The binder covers a surface of a Rhodococcus helix-turn-helix transcriptional regulator that is made up of helices, their connecting turn and the neighbouring strands and loops. This surface mixes exposed backbone and small polar groups with aromatic, proline and basic side chains. Every structure and every judgement of binding given here comes from computation rather than experiment.

Target sequence: MAADNIRMTPAVQAVLTLLLRHPEKEIYGYRVMDALGYSSGKTYRILARLTGANWLVRHDPGVDSVSGKPRVTYSIAPAARTTIKAALADARERERRGSRFRAHGPRLPPSIE

Starting minibinder, 81 residues: SEEEKEAREEKKMKYQIAEVQDPFVYRMSEAKKEGIDAKEEIKKELMKQYKKLEKQNPKAFKKHEKDIEEFLEAMDEAFNQ

This is the structural model for those sequences.
């Protein structure tokens, strides 16, 4: 899929980490907003991108006349769970390596190696 | 202080914006089934609701301009999926 290039920003990582706690659970977008302290625009944009990549499934409910509002939810796509976990692991490894690099400086550069 | 009042008003506006946005997530998914004219009509209605919030507190509303633009992009991305 062309969406294999999801940019693993800290915000994207946080959303995916939150959803992986209960990967089959359907969650409202504004609940993700509240849990992470993000703006609604930022939250919904991340959810839309992840849904477009087929990493999330967006569940469009039928209208419930008692509730008065249609409710859209999101869950981890079962087929993407391994890919998502691998992407998170790669992002954490890259950040750990970068933090070590900044804190201690680079190892001897292999400019002629 | 004046800065504390502004921060409180900015936070209140954040939640007012989210309340406006919430119904439009589902409405955009419905518009996907109805085609592109429905998408533009729904976006027009969203902008009308934003204008009401802007009139209430223009300074606080402006602080969230980037997030408002991000939600419009999210709607477009959802429609094209």
């Amino acid at each position: 899929m062309a969406a294999d290039n999801i940019r693993m920003t800290p915000a994207v990582q946080a959303v995916l980490t939150l959803l992986l706690r209960h990967p089959e659970k359907e969650i409202y977008g504004y609940r993700v907003m509240d849990a992470l302290g993000y703006s609604s625009g930022k939250t919904y944009r991340i959810l839309a991108r992840l849904t477009g990549a087929n990493w999330l499934v967006r569940h469009d409910p039928g209208v419930d006349s008692v509730s008065g509002k249609p409710r859209v939810t999101y869950s981890i796509a079962p087929a993407a769970r391994t890919t998502i976990k691998a992407a998170l692991a790669d992002a954490r490894e890259r950040e750990r390596r970068g933090s070590r690099f900044r804190a201690h400086g680079p190892r001897l550069p292999p400019s002629i190696e | 202080s004046e800065e504390e009042k502004e921060a409180r008003e900015e936070k209140k506006m954040k939640y007012q914006i989210a309340e406006v946005q919430d119904p439009f997530v589902y409405r955009m998914s419905e518009a996907k089934k109805e085609g592109i004219d429905a998408k533009e009509e729904i976006k027009k209605e969203l902008m009308k609701q934003y204008k009401k919030l802007e009139k209430q507190n223009p300074k606080a509303f402006k602080k969230h301009e980037k997030d408002i633009e991000e939600f419009l992009e999210a709607m477009d991305e959802a429609f094209n999926q």

The binder meets the target mainly through its first and third helices. Each mutant is built from, and compared with, the best design so far, called the parent.

## Y15I

Binder Y15, on helix 1, rests against target M33. Introduced into the parent, Y15I produces a predicted loss in binding. The isoleucine only grazes M33, probably because it lacks the reach of the aromatic ring.

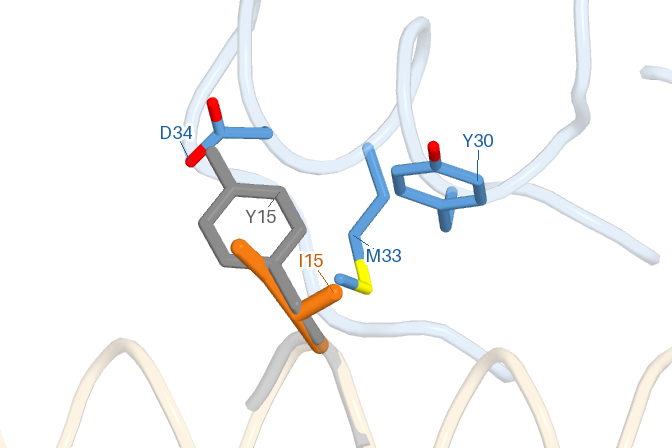
Y15I near target Y30, M33 and D34, with the old binder laid onto the new pose (old side chain gray, new orange, target residues blue). The close-ups each come from a single predicted structure, whose polar contacts are dashed; some don't hold up in repeat predictions, and the text doesn't count them.

## E30V, D67E and E77D

Binder D67 lies against target S39, E77 pairs with target R45 and R49, and E30 has no stable partner. In this binder, E30V, D67E and E77D together are predicted to reduce binding. The mutant cannot be placed reliably on the target, so contacts do not explain the loss.

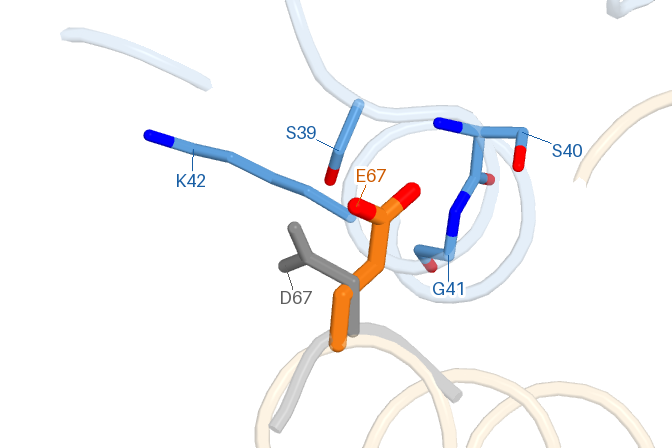
D67E beside target S39, S40, G41 and K42, laid onto the parent's pose.

## E70S

Binder E70, on helix 3, covers target G41 and hydrogen bonds to the backbone of target K42. The outcome of E70S is a binder predicted to be looser than the parent. Serine scarcely reaches G41 and loses the hydrogen bond, suggesting that this position needs a longer side chain.

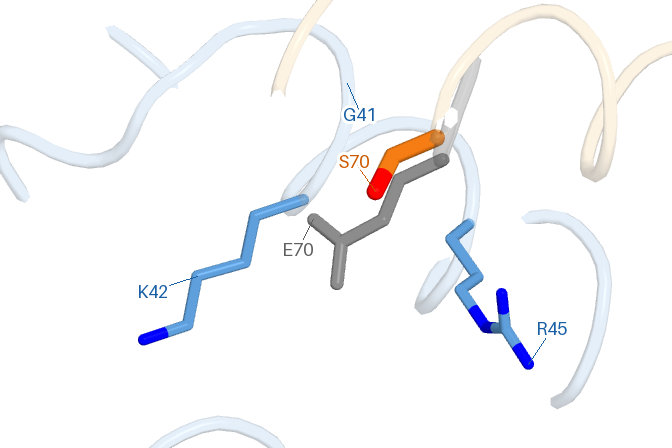
E70S beside target G41, K42 and R45.

## Y26F, D67Y and E77Y

Binder Y26 sits on target P61 and V72, while D67 meets target S39 and E77 the two arginines. Introduced into the parent, Y26F, D67Y and E77Y produce a large predicted loss in binding. No dependable pose emerges. Replacing two acids with bulky rings may suit this basic surface poorly, but the three effects cannot be separated.

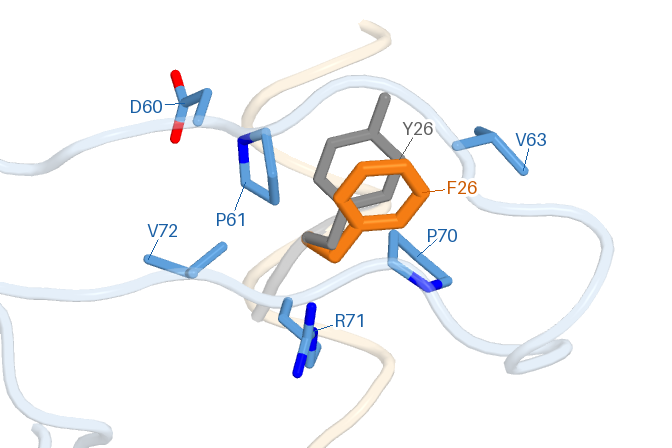
Y26F among target P61, P70 and V72, laid onto the parent's pose.

## A78M

Binder A78, late in helix 3, makes no lasting contact with the target. In this binder, A78M is predicted to boost binding, and the mutant becomes the parent. Methionine brushes target A48 and R58; its long, flexible chain plausibly fills space that alanine leaves empty.

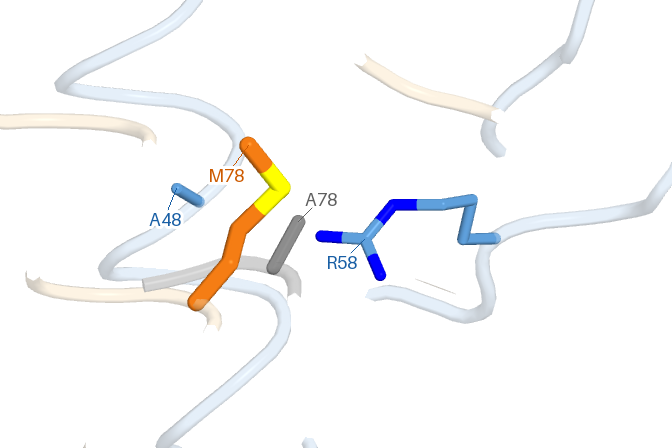
A78M beside target A48 and R58.

## D22L and E70W

Binder D22 hydrogen bonds to target Y44 and touches target R71, and E70 lies over target G41 and K42. With D22L and E70W, the binder is expected to be tighter than the parent, and both substitutions are carried forward.

Leucine only skims Y44, whereas tryptophan covers G41, K42 and also target R45. Binder D67 gains hydrogen bonds to target S39 and the backbone of S40 and K42, although binder E77 loses its salt bridge to R45. A broad indole may suit the flat surface at a glycine flanked by long basic side chains, but either substitution could supply the gain.

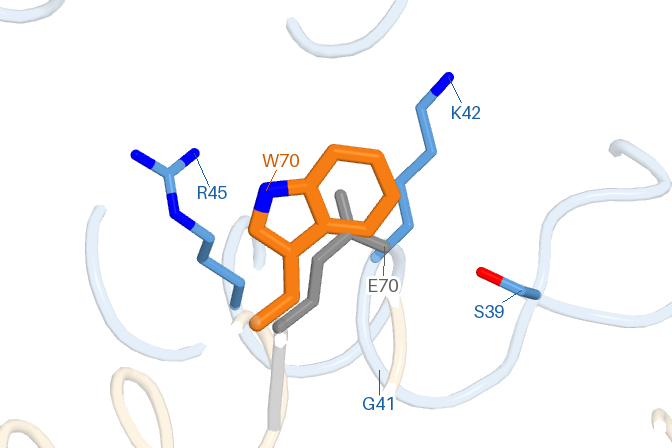
E70W beside target S39, G41, K42 and R45.

## F24M, V25I and W70E

Binder F24 has no regular target contact, V25 nestles against target Y44 and V72, and W70 spans target G41, K42 and R45. Introduced into the parent, F24M, V25I and W70E produce a large computed loss in binding. The binder's placement becomes uncertain. Removing the indole is a plausible cause, though the helix 1 substitutions may also contribute.

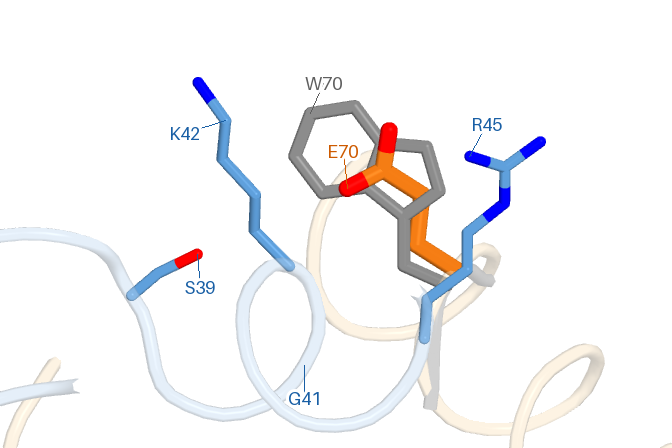
W70E beside target G41, K42 and R45, laid onto the parent's pose.

## K33A

Binder K33, on helix 1, holds no consistent contact with the target in this parent. In this binder, K33A is predicted to reduce binding. Alanine makes no stable contact either; elsewhere, binder Y26 leaves target P61 and binder E73 settles on target R45. These shifts do not clearly explain the result.

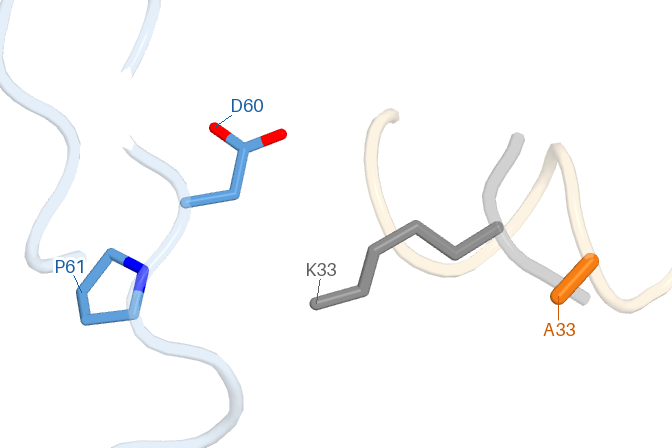
K33A near target D60 and P61.

## V25I and F71L

Binder V25 and F71 both press on target Y44, with V25 also meeting target V72 and F71 target G41. The outcome of V25I with F71L is a binder predicted to be far looser than the parent. No reliable complex is obtained, and disturbed packing around Y44 is only a possible explanation.

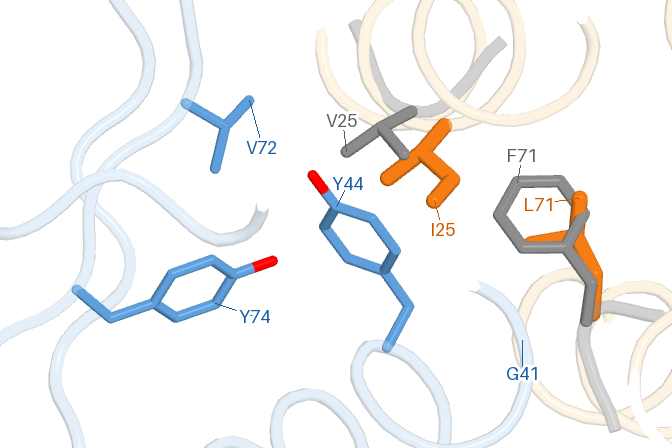
V25I and F71L around target G41, Y44, V72 and Y74, laid onto the parent's pose.

## V25F

Binder V25, which bridges target Y44 and V72, is now replaced alone. Introduced into the parent, V25F produces a predicted loss in binding. Phenylalanine keeps both partners, but the packing around it shifts: binder A74 leaves target R45, M78 trades target Y44 for R58, and L22 gains Y44. The larger ring may alter how the helices sit.

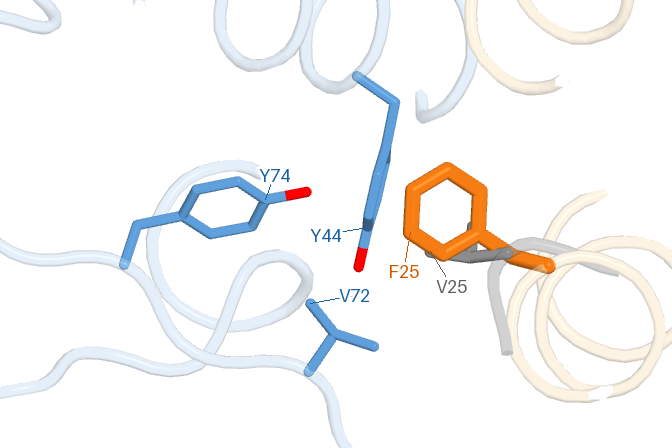
V25F beside target Y44, V72 and Y74.

## F71L

Binder F71 lays its ring against target G41 and Y44. In this binder, F71L alone is predicted to reduce binding sharply. Leucine makes only glancing contact with either, while binder V25 loses target Y44 and V72, and binder Y26 loses target P61. The ring therefore appears to help seat both helices.

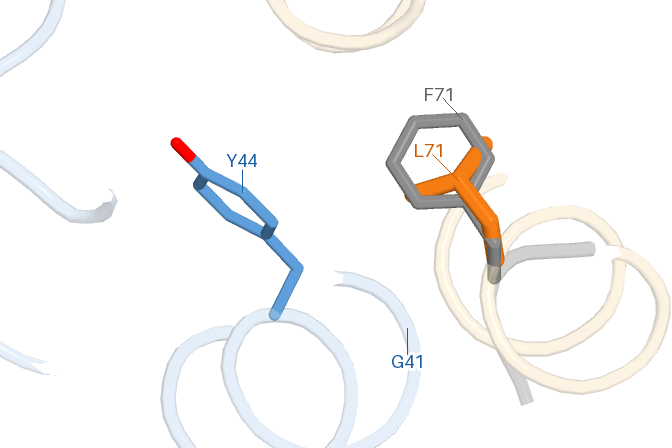
F71L beside target G41 and Y44.

## Q21H, Y26A and A38G

Binder Q21 hydrogen bonds to target S40, Y26 rests on target P61 and P70, and A38, in a loop, has no persistent contact. With Q21H, Y26A and A38G, the binder is expected to be tighter than the parent, and all three are retained.

Histidine keeps the hydrogen bond and adds packing against S40, while alanine still meets both prolines. Binder K14, L22 and S29 gain contacts with target S39, Y44 and P61, respectively. Trimming the tyrosine may let helix 1 lie closer, although this mutant isolates no single cause.

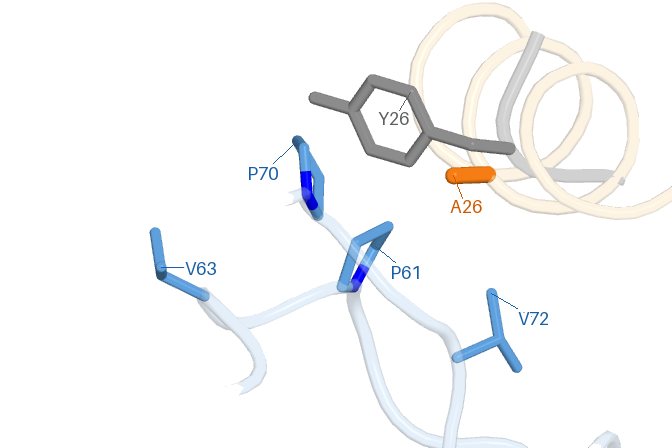
Y26A among target P61, V63, P70 and V72.

## P23W and V25R

Binder P23 lightly touches target R71, and V25 remains against target Y44 and V72. Introduced into the parent, P23W and V25R produce a large predicted loss in binding. There is no trustworthy pose. A long, charged arginine probably fits the valine's nonpolar site poorly, though the tryptophan may share responsibility.

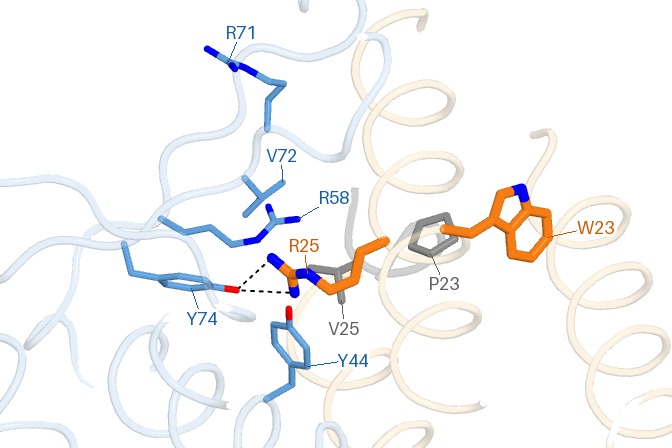
P23W and V25R near target Y44, R58, R71 and V72, laid onto the parent's pose.

## H21Q

Binder H21 both hydrogen bonds to target S40 and lies against it. In this binder, the reversion H21Q is predicted to reduce binding. Glutamine keeps only the hydrogen bond; binder L22 also loses target R71, and binder A26 and S29 lose target P61. Histidine thus contributes in its own right, perhaps because its rigid ring steadies helix 1 on the target.

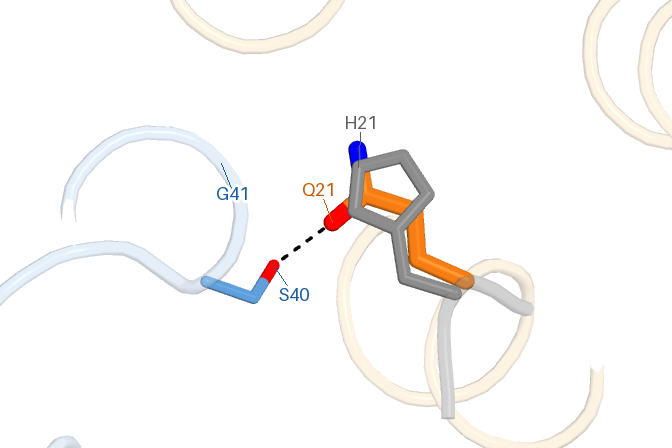
H21Q beside target S40 and G41.

## F71L in the H21 background

Binder F71 still contacts target G41 and Y44 in the current parent. The outcome of F71L is again a binder predicted to be far looser. This time no pose is well defined, which suggests that the added helix 1 contacts cannot compensate for the missing ring.

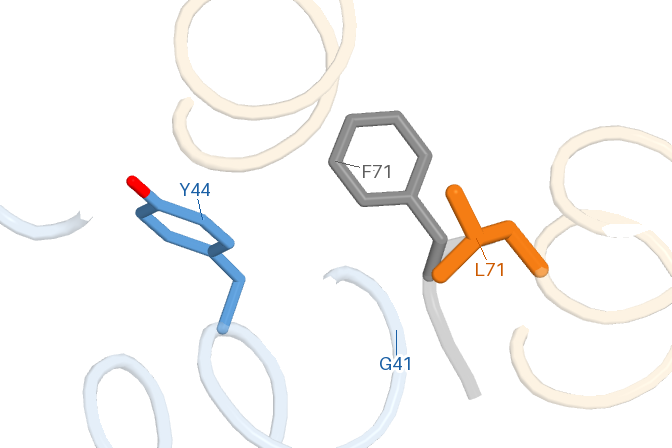
F71L with target G41 and Y44.

## S29D and W70E

Binder S29 touches target P61, and W70 covers target G41, K42, R45 and E113. Introduced into the parent, S29D and W70E produce a large computed loss in binding.

Aspartate forms a salt bridge with target R58, but glutamate retains only G41 and K42. Helix 1 also rearranges its contacts: binder Y15 gains target M33 and D34, while binder K14 and H21 lose their packing on target S39 and S40. Loss of the indole is a likely cause, although it is not separated from S29D.

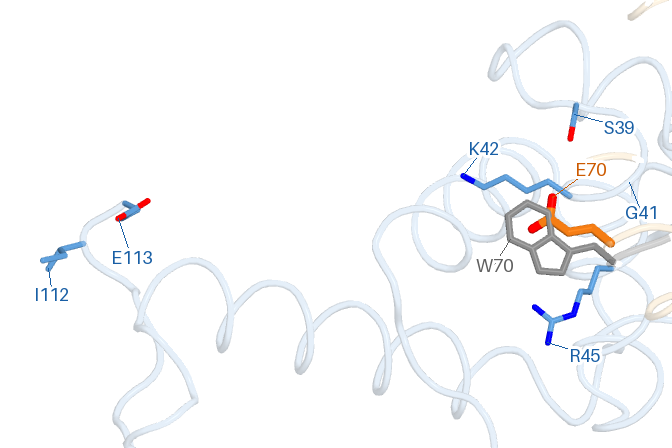
W70E among target G41, K42, R45, I112 and E113.

## The resulting design

The best design carries Q21H, D22L, Y26A, A38G, E70W and A78M, and is predicted to bind far better than the starting design, through a confidently modelled interface.

Final sequence: SEEEKEAREEKKMKYQIAEVHLPFVARMSEAKKEGIDGKEEIKKELMKQYKKLEKQNPKAFKKHEKDIEWFLEAMDEMFNQ

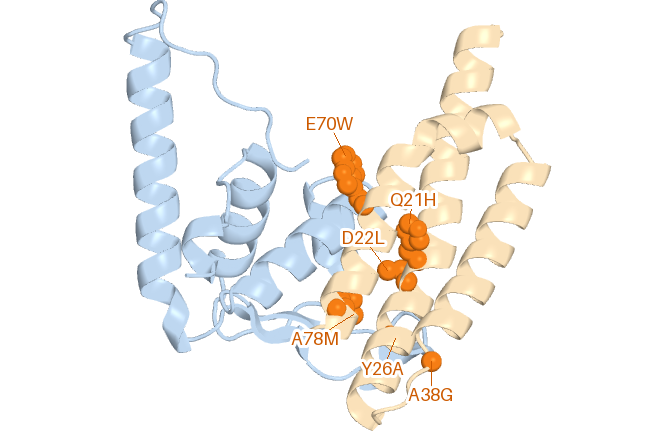
The final complex, with the target pale blue, the binder pale orange and the side chains that differ from the start as orange spheres.

The predictions favour a closely fitted nonpolar centre around target Y44, with an aromatic ring at binder position 71 and a compact valine at 25. Beside it, they favour histidine at 21 against target S40 and methionine at 78 reaching target R58. Tryptophan at 70 appears to suit target G41, K42 and R45, although it is only tested in combination, as are leucine at 22 and alanine at 26.

Polar contacts border this centre in the final model: binder D67 hydrogen bonds to target S39 and nearby backbone, binder E73 pairs with target R45 and R49, and binder K33 now pairs with target D60. The predictions disfavour leucine at 71 most clearly, and also argue against enlarging position 25, shortening 15 or 70, and removing the lysine at 33.